Biochemist: The nanobody covers a largely helical surface of a bacteriocin fulvocin C-related protein from Sciscionella, where nonpolar patches lie among charged side chains.

The target is: MEQPPRSYDEFTAGSLEQRRQWYGSLTEHEQDALWMEQFRRYREAHAHELSTRQEQIIEAAMRLFHGIKDPVAIRELGEQARDAFGFDEARRLFATLGPEE

The starting nanobody is: QVQLQESGGGLVQAGGSLRLSCAASGNISSIDIMGWYRQAPGKEREFVAGITRSGTDYADSVKGRFTISRDNAKNTVYLQMNSLKPEDTAVYYCAAADFRNFSEYWGQGTQVTVSS

Co-folded model of the target and the binder:
């Protein structure tokens, strides 16, 4: 019996198509956990190069991608993320879980 | 599900212009960002230009020569490419995504070839 992935590593080992299918079968809390882990790993990997603004945006994303979600606030954060990270990096960090294929 | 279809590619002389189009269909109401990427033979895919509701971004290599725009009524994003160089030769891909929802879509690509 195939079970959904339980960890970020197991989730991101799947193909993009598999990850999309798995993601749709996850509860909201499970989805939030994956986003939190991605943001934590990103901050850790880029600790020496993130600007103060970039750090604040990641922190805001952790609050908005968790708990009660406000779609207007998420959209506004996305525009700020584009300004602070650039389009491509913002897409990779905030719109996709794991590597793109 | 969102489907993206590129068009407008072709062969053009250096210094010339092309306009690429990317038509989006399906459940597009949640799409936050759309953009263009390109991949030349033997190279990794690279960002070219992107558009959100309030702004645009460009790769340094195309800034001043390429312009991205969007026609919301047609759900279509355009890439106007001016002053083309042989280095712009690549397959150009349209991409669309929204934040938080893990909704990322790609077109199949359109070839742009710039001859010297």
């Amino acid at each position: 019996m195939e079970q959904p992935p339980r960890s970020y590593d197991e989730f991101t080992a799947g193909s993009l198509e598999q990850r999309r299918q798995w993601y749709g079968s996850l509860t909201e809390h499970e989805q939030d956990a994956l986003w939190m882990e991605q943001f934590r790993r990103y901050r850790e990997a880029h600790a020496h190069e993130l600007s103060t603004r970039q750090e604040q945006i990641i922190e805001a994303a952790m609050r908005l991608f968790h708990g009660i979600k406000d779609p207007v606030a998420i959209r506004e954060l996305g525009e700020q993320a584009r300004d602070a990270f650039g389009f491509d990096e913002a897409r990779r960090l905030f719109a996709t879980l794991g590597p793109e294929e | 599900q969102v489907q993206l279809q590129e068009s407008g590619g072709g062969l053009v002389q250096a210094g010339g212009s092309l306009r690429l189009s990317c038509a989006a269909s399906g459940n597009i109401s949640s799409i936050d960002i759309m953009g263009w990427y390109r991949q030349a033979p033997g190279k990794e895919r690279e960002f070219v230009a992107g558009i959100t509701r309030s702004g645009t971004d460009y790769a340094d290599s195309v800034k001043g020569r390429f312009t991205i725009s969007r026609d919301n009524a047609k759900n279509t994003v355009y890439l106007q490419m001016n002053s083309l160089k042989p280095e712009d030769t690549a397959v150009y891909y349209c991409a669309a995504a929204d934040f938080r929802n893990f909704s990322e879509y790609w077109g199949q690509g359109t070839q742009v070839t710039v001859s010297s």

Structural biologist: All structures and effects on binding here come from computation, not experiment. Numbering is sequential along each chain, not by an antibody scheme. Changed residues are the binder's, and the residues they touch are the target's.

Biochemist: In CDR3, Phe102 nestles among Phe11, Leu16, Tyr23 and Leu97. Will Phe102Asn let the binder engage the target more strongly?

Structural biologist: Yes, more strongly in the prediction, making this the running best. Asn hydrogen-bonds to the backbones of Arg19 and Leu97, which may outweigh the lost ring packing.

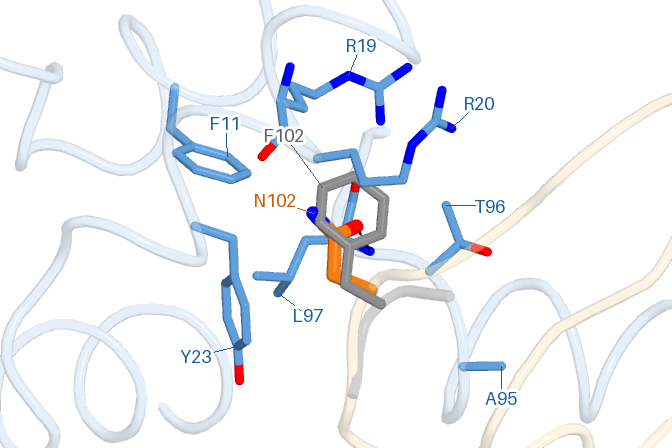
Phe102Asn near target Arg19, Tyr23 and Leu97, with the old side chain gray, the new one orange and the target's residues blue. These views use one predicted model apiece and draw its polar contacts as dashes; the text follows the consensus of the predictions, so the two can differ.

Biochemist: CDR2's Asp57 forms a salt bridge with Arg82 and hydrogen-bonds to Phe87's backbone, while CDR3's Asn101 grazes Tyr23. Do Asp57Asn and Asn101Leu hurt?

Structural biologist: Yes, predicted binding suffers badly, and no reliable complex emerges. Losing Asp57's charge could be responsible, but the changes come together.

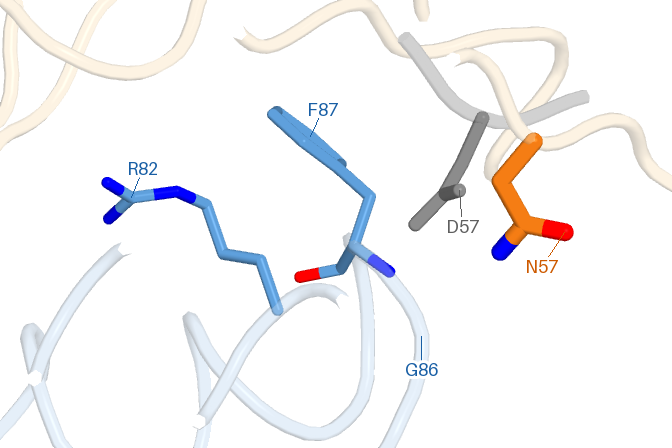
Asp57Asn beside target Arg82, Gly86 and Phe87.

Biochemist: CDR3's Glu104 pairs with Arg91 and hydrogen-bonds to Thr96. How does Glu104Asp compare with the running best?

Structural biologist: It is predicted to bind far more weakly, with no dependable placement. The shorter side chain may strand its charge short of those partners.

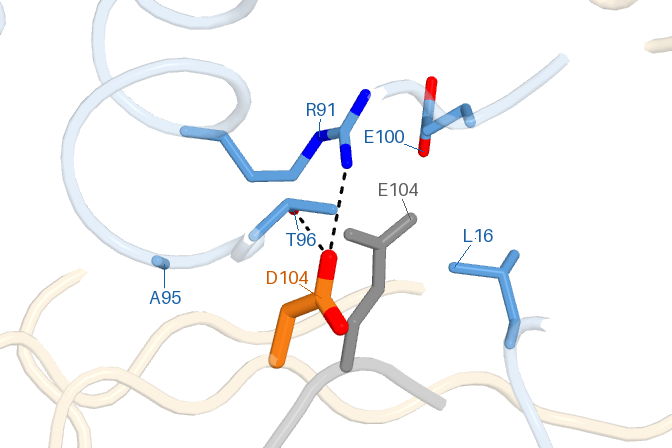
Glu104Asp near target Arg91, Thr96 and Glu100.

Biochemist: Asn101 only brushes Tyr23 and Trp35, and Ser103 brushes Arg20 and Ala95. Will Asn101Gln with Ser103Gly strengthen engagement?

Structural biologist: No, the model has it weaker. Both remain peripheral, so the contacts explain little, though glycine may loosen the loop.

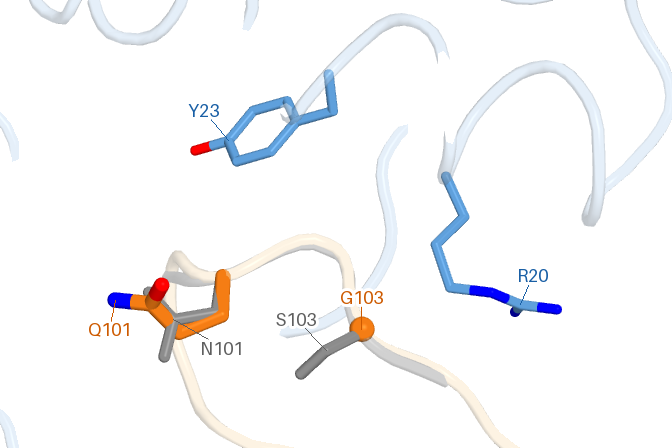
Asn101Gln and Ser103Gly near target Arg20 and Tyr23.

Biochemist: CDR2's Arg53 lies against the like-charged Arg75, CDR3's Asp98 skims Ala95, and Glu104 pairs with Arg91. Do Arg53Tyr, Asp98Tyr and Glu104Ile hurt?

Structural biologist: No, they help predicted binding and are carried forward. Tyr53 rests on Arg75, Tyr98 stays marginal, and Ile104 leans on Arg91 and Thr96. Relieving repulsion at 53 plausibly contributes, but no change is isolated.

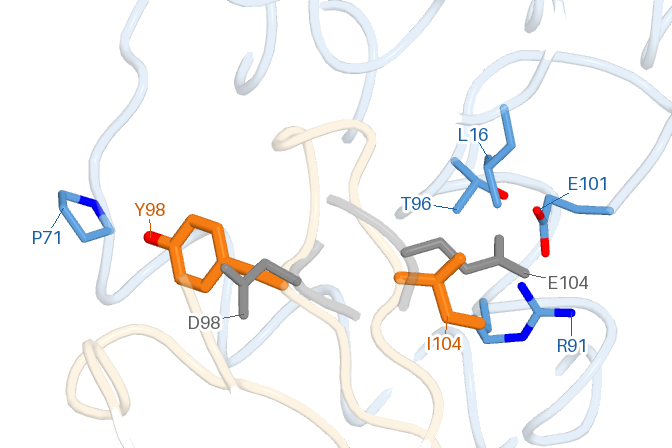
Glu104Ile and Asp98Tyr, with target Leu16, Arg91 and Thr96.

Biochemist: CDR1's Gly35 and CDR2's Ile51 graze Phe87, and Thr52 hydrogen-bonds to Glu79 and Arg82. Describe the variant with Gly35Asp, Ile51Thr and Thr52Ser.

Structural biologist: Its computed binding is much weaker, and its position uncertain. A charge beside Phe87's ring could be costly, as could the smaller CDR2 side chains.

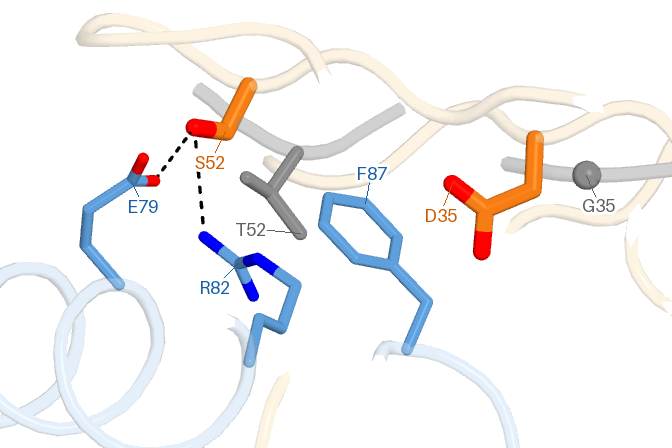
Thr52Ser and Gly35Asp near target Glu79, Arg82 and Phe87.

Biochemist: Asn102 bonds to the backbones of Arg19 and Leu97, and Ile104 contacts Arg91 and Thr96. Will Asn102Lys with Ile104Tyr give a stronger hold?

Structural biologist: No, a far weaker one is predicted, without a trustworthy complex. Lysine may suit a partly nonpolar pocket flanked by arginines poorly, though tyrosine's bulk could also matter.

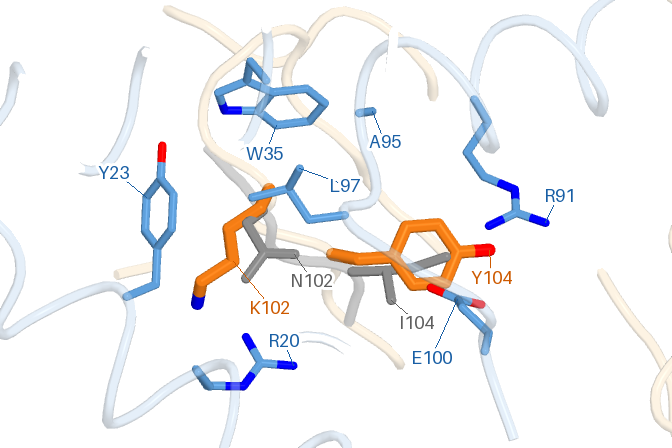
Asn102Lys and Ile104Tyr near target Arg20, Tyr23, Arg91 and Leu97.

Biochemist: CDR3's Arg100 pairs with target Asp32 but lies near Lys69, while Asn102 and Ile104 sit as before. Does combining Arg100Leu, Asn102Phe and Ile104Glu hurt?

Structural biologist: No, it helps in the model and becomes the running best. Leu100 settles among Phe39, Leu64, Phe65, Leu77 and Phe94, Phe102 refills its pocket, and Glu104 regains Arg91. Those two are reversions, so leucine in a hydrophobic pocket is the likeliest, though unproven, source of the gain.

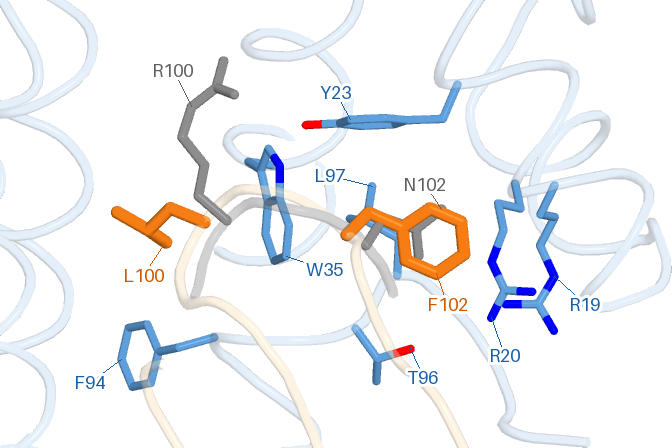
Arg100Leu and Asn102Phe, with target Tyr23, Trp35, Phe94 and Leu97.

Biochemist: Asp57 still touches Phe87 and bonds to its backbone. How does Asp57Asn alone compare?

Structural biologist: Predicted binding is much weaker. Asn keeps the packing but loses the hydrogen bond, suggesting that the carboxylate matters more than the shape.

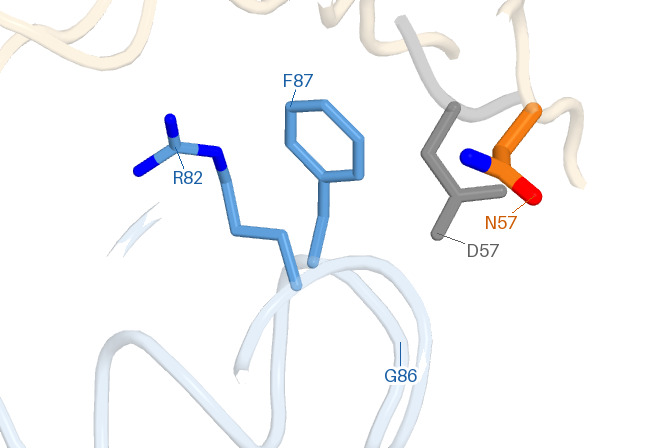
Asp57Asn alone, beside target Arg82, Gly86 and Phe87.

Biochemist: Leu100 fills its hydrophobic pocket, and Glu104 pairs with Arg91. Will Leu100Val with Glu104Asn engage more strongly?

Structural biologist: No, far less strongly by the calculation. Valine's side chain reaches only Phe65, and Asn104 hydrogen-bonds to Arg91 and Glu100 without a salt bridge. Either shortening could be costly.

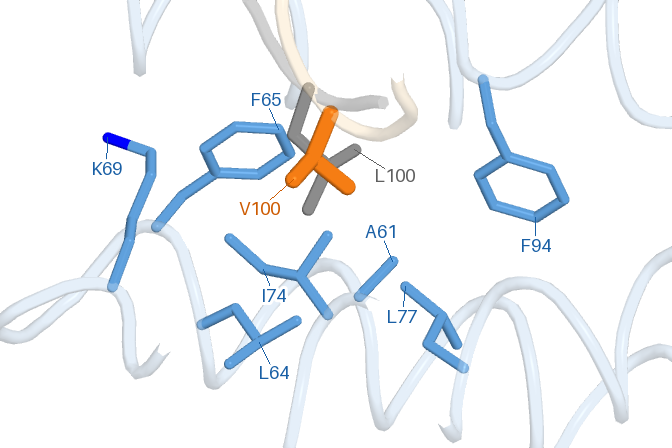
Leu100Val near target Leu64, Phe65, Leu77 and Phe94.

Biochemist: CDR1's Ile33 rests on Phe87 and Arg91, and Tyr53 on Arg75. Do Ile33Tyr and Tyr53Arg hurt?

Structural biologist: Yes, the predicted loss is large. Tyr33 extends to Arg82, while Arg53 no longer lies against Arg75. Crowding at 33 or the restored positive charge may be responsible.

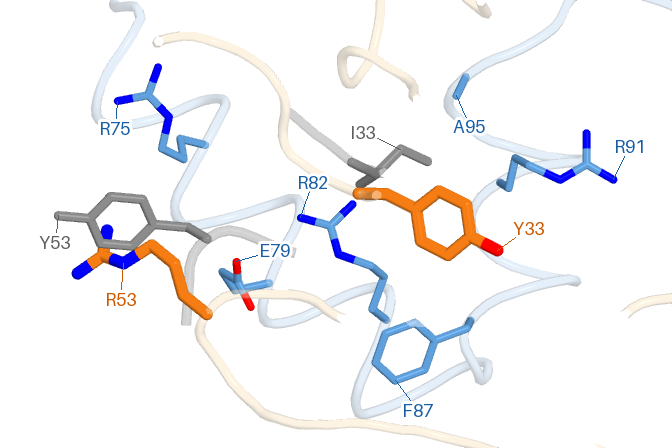
Ile33Tyr and Tyr53Arg near target Arg75, Arg82, Phe87 and Arg91.

Biochemist: Return to Asp57, bonded to Phe87's backbone. How does Asp57Ile bind?

Structural biologist: Far more weakly in the model, which cannot place it reliably. Isoleucine's side chain cannot hydrogen-bond, again pointing to the carboxylate.

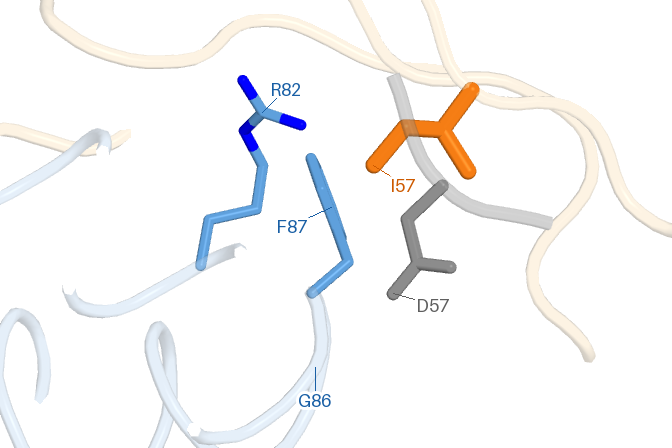
Asp57Ile beside target Arg82, Gly86 and Phe87.

Biochemist: The binder's Asp32, in CDR1, skims Ile74, and CDR2's Gly50 skims Phe87. Will Asp32Tyr with Gly50Ile strengthen engagement?

Structural biologist: No, it is expected to be much weaker, with no convincing arrangement. Both add bulk, and there may be no room for it.

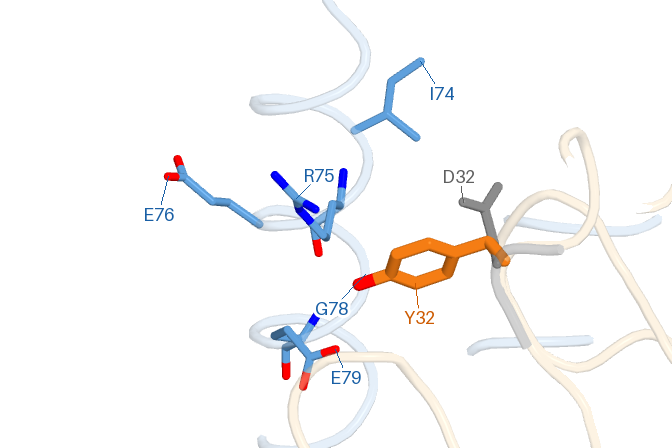
Asp32Tyr laid onto the earlier design's pose, near target Ile74, Arg75 and Glu79.

Biochemist: Leu100 sits among nonpolar residues, and Asn101 brushes Tyr23 and Trp35. Do Leu100Arg and Asn101Leu hurt?

Structural biologist: Yes, computed binding drops sharply. Arg100 regains target Asp32 but gives up most of the pocket and approaches Lys69, while Leu101 hardly touches anything. The salt bridge seems a poor trade for that packing.

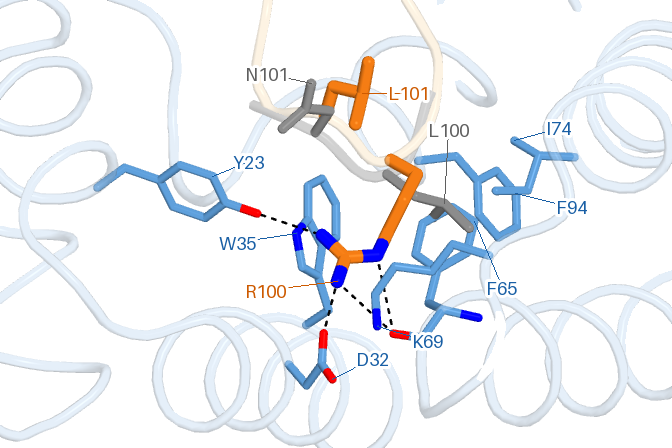
Leu100Arg and Asn101Leu near target Tyr23, Asp32, Phe65 and Lys69.

Biochemist: Thr52 hydrogen-bonds to Glu79 and Arg82, and Asn101 remains marginal. Describe the variant with Thr52Phe and Asn101Tyr.

Structural biologist: It is predicted to bind more tightly and becomes the running best. Phe52 spreads over Gly78, Arg82, Phe87 and Ala90, and Tyr101 meets Tyr23. Broader packing apparently outweighs the lost hydrogen bonds.

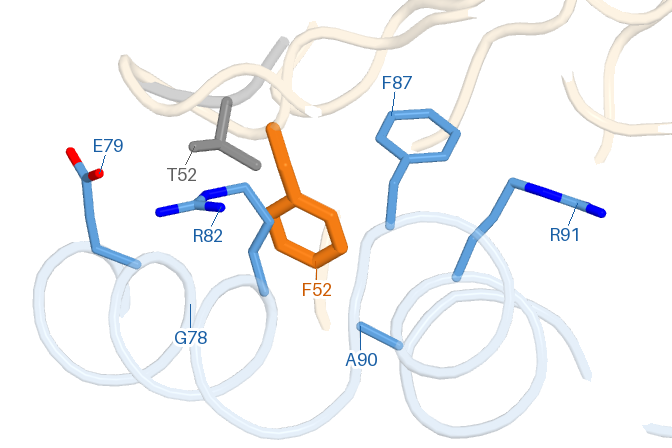
Thr52Phe near target Gly78, Arg82, Phe87 and Ala90.

Biochemist: With Tyr101 resting on Tyr23, will Tyr101Lys engage more strongly?

Structural biologist: No, about as strongly in the prediction, so tyrosine stays. Lysine makes only glancing contacts. The ring seems dispensable, which suggests Phe52 supplied most of the preceding gain.

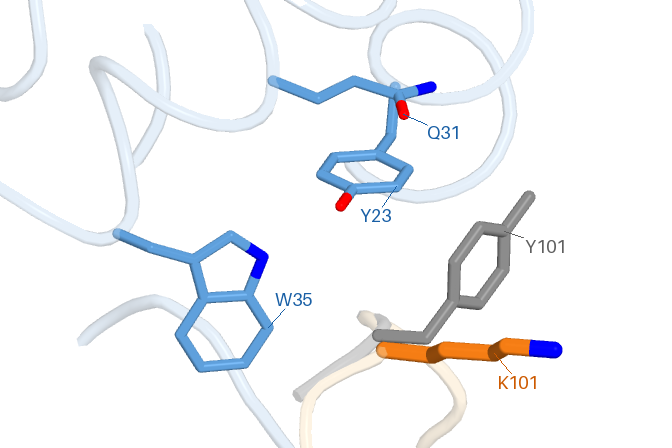
Tyr101Lys near target Tyr23, Gln31 and Trp35.

Biochemist: Gly50 and Ile51 graze Phe87, and Leu100 contacts Phe39 and Phe94. Do Gly50Pro, Ile51Leu and Leu100Arg hurt?

Structural biologist: Yes, modelled binding is far weaker. Pro50 presses on Phe87, Leu51 grazes Arg82, and Arg100 again swaps Phe39 for the region around target Asp32 and Lys69. Arginine is a repeat suspect, but proline may also distort CDR2.

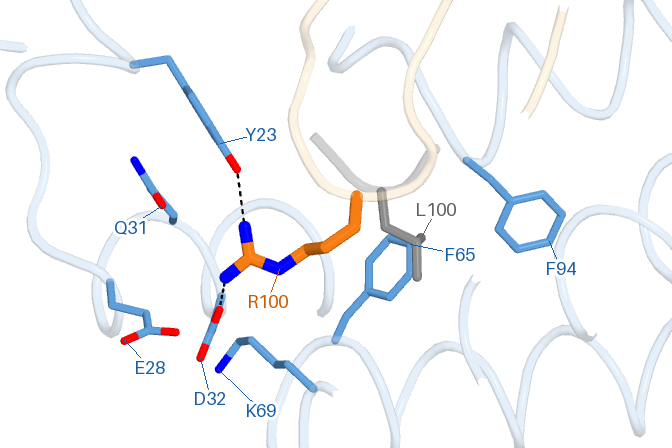
Leu100Arg near target Asp32, Phe65, Lys69 and Phe94.

Biochemist: Which design is best overall?

Structural biologist: The one carrying Thr52Phe, Arg53Tyr, Asp98Tyr, Arg100Leu and Asn101Tyr. It is predicted to bind far better than the start, with a confidently modelled interface.

Its sequence is: QVQLQESGGGLVQAGGSLRLSCAASGNISSIDIMGWYRQAPGKEREFVAGIFYSGTDYADSVKGRFTISRDNAKNTVYLQMNSLKPEDTAVYYCAAAYFLYFSEYWGQGTQVTVSS

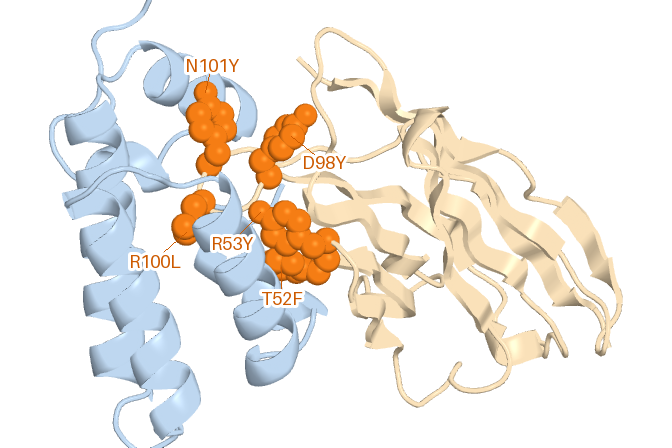
The final complex, with the target pale blue, the binder pale orange and side chains that differ from the start as orange spheres.

Biochemist: What does this target want from a binder?

Structural biologist: The predictions favor a hydrophobic CDR3, with Phe99 along the target's Ile74 to Ala81 stretch, Leu100 against Phe39 and Phe94, and Phe102 by Phe11 and Tyr23, although Asn also suits 102. In CDR2 they favor aromatics at 52 and 53, and Asp57 beside target Arg82 and Phe87. Binder Ile33, Tyr37 and Phe47 cover target Phe87 and its neighbors. Position 104 takes Glu, or Ile alongside other changes, while 101 accepts Tyr or Lys.

They argue against neutralizing binder Asp57 or shortening Glu104 to Asp. Less firmly, since these changes come in combinations, they disfavor arginine at 53 or 100, valine at 100, lysine at 102, and added bulk at the binder's Gly35 and Gly50.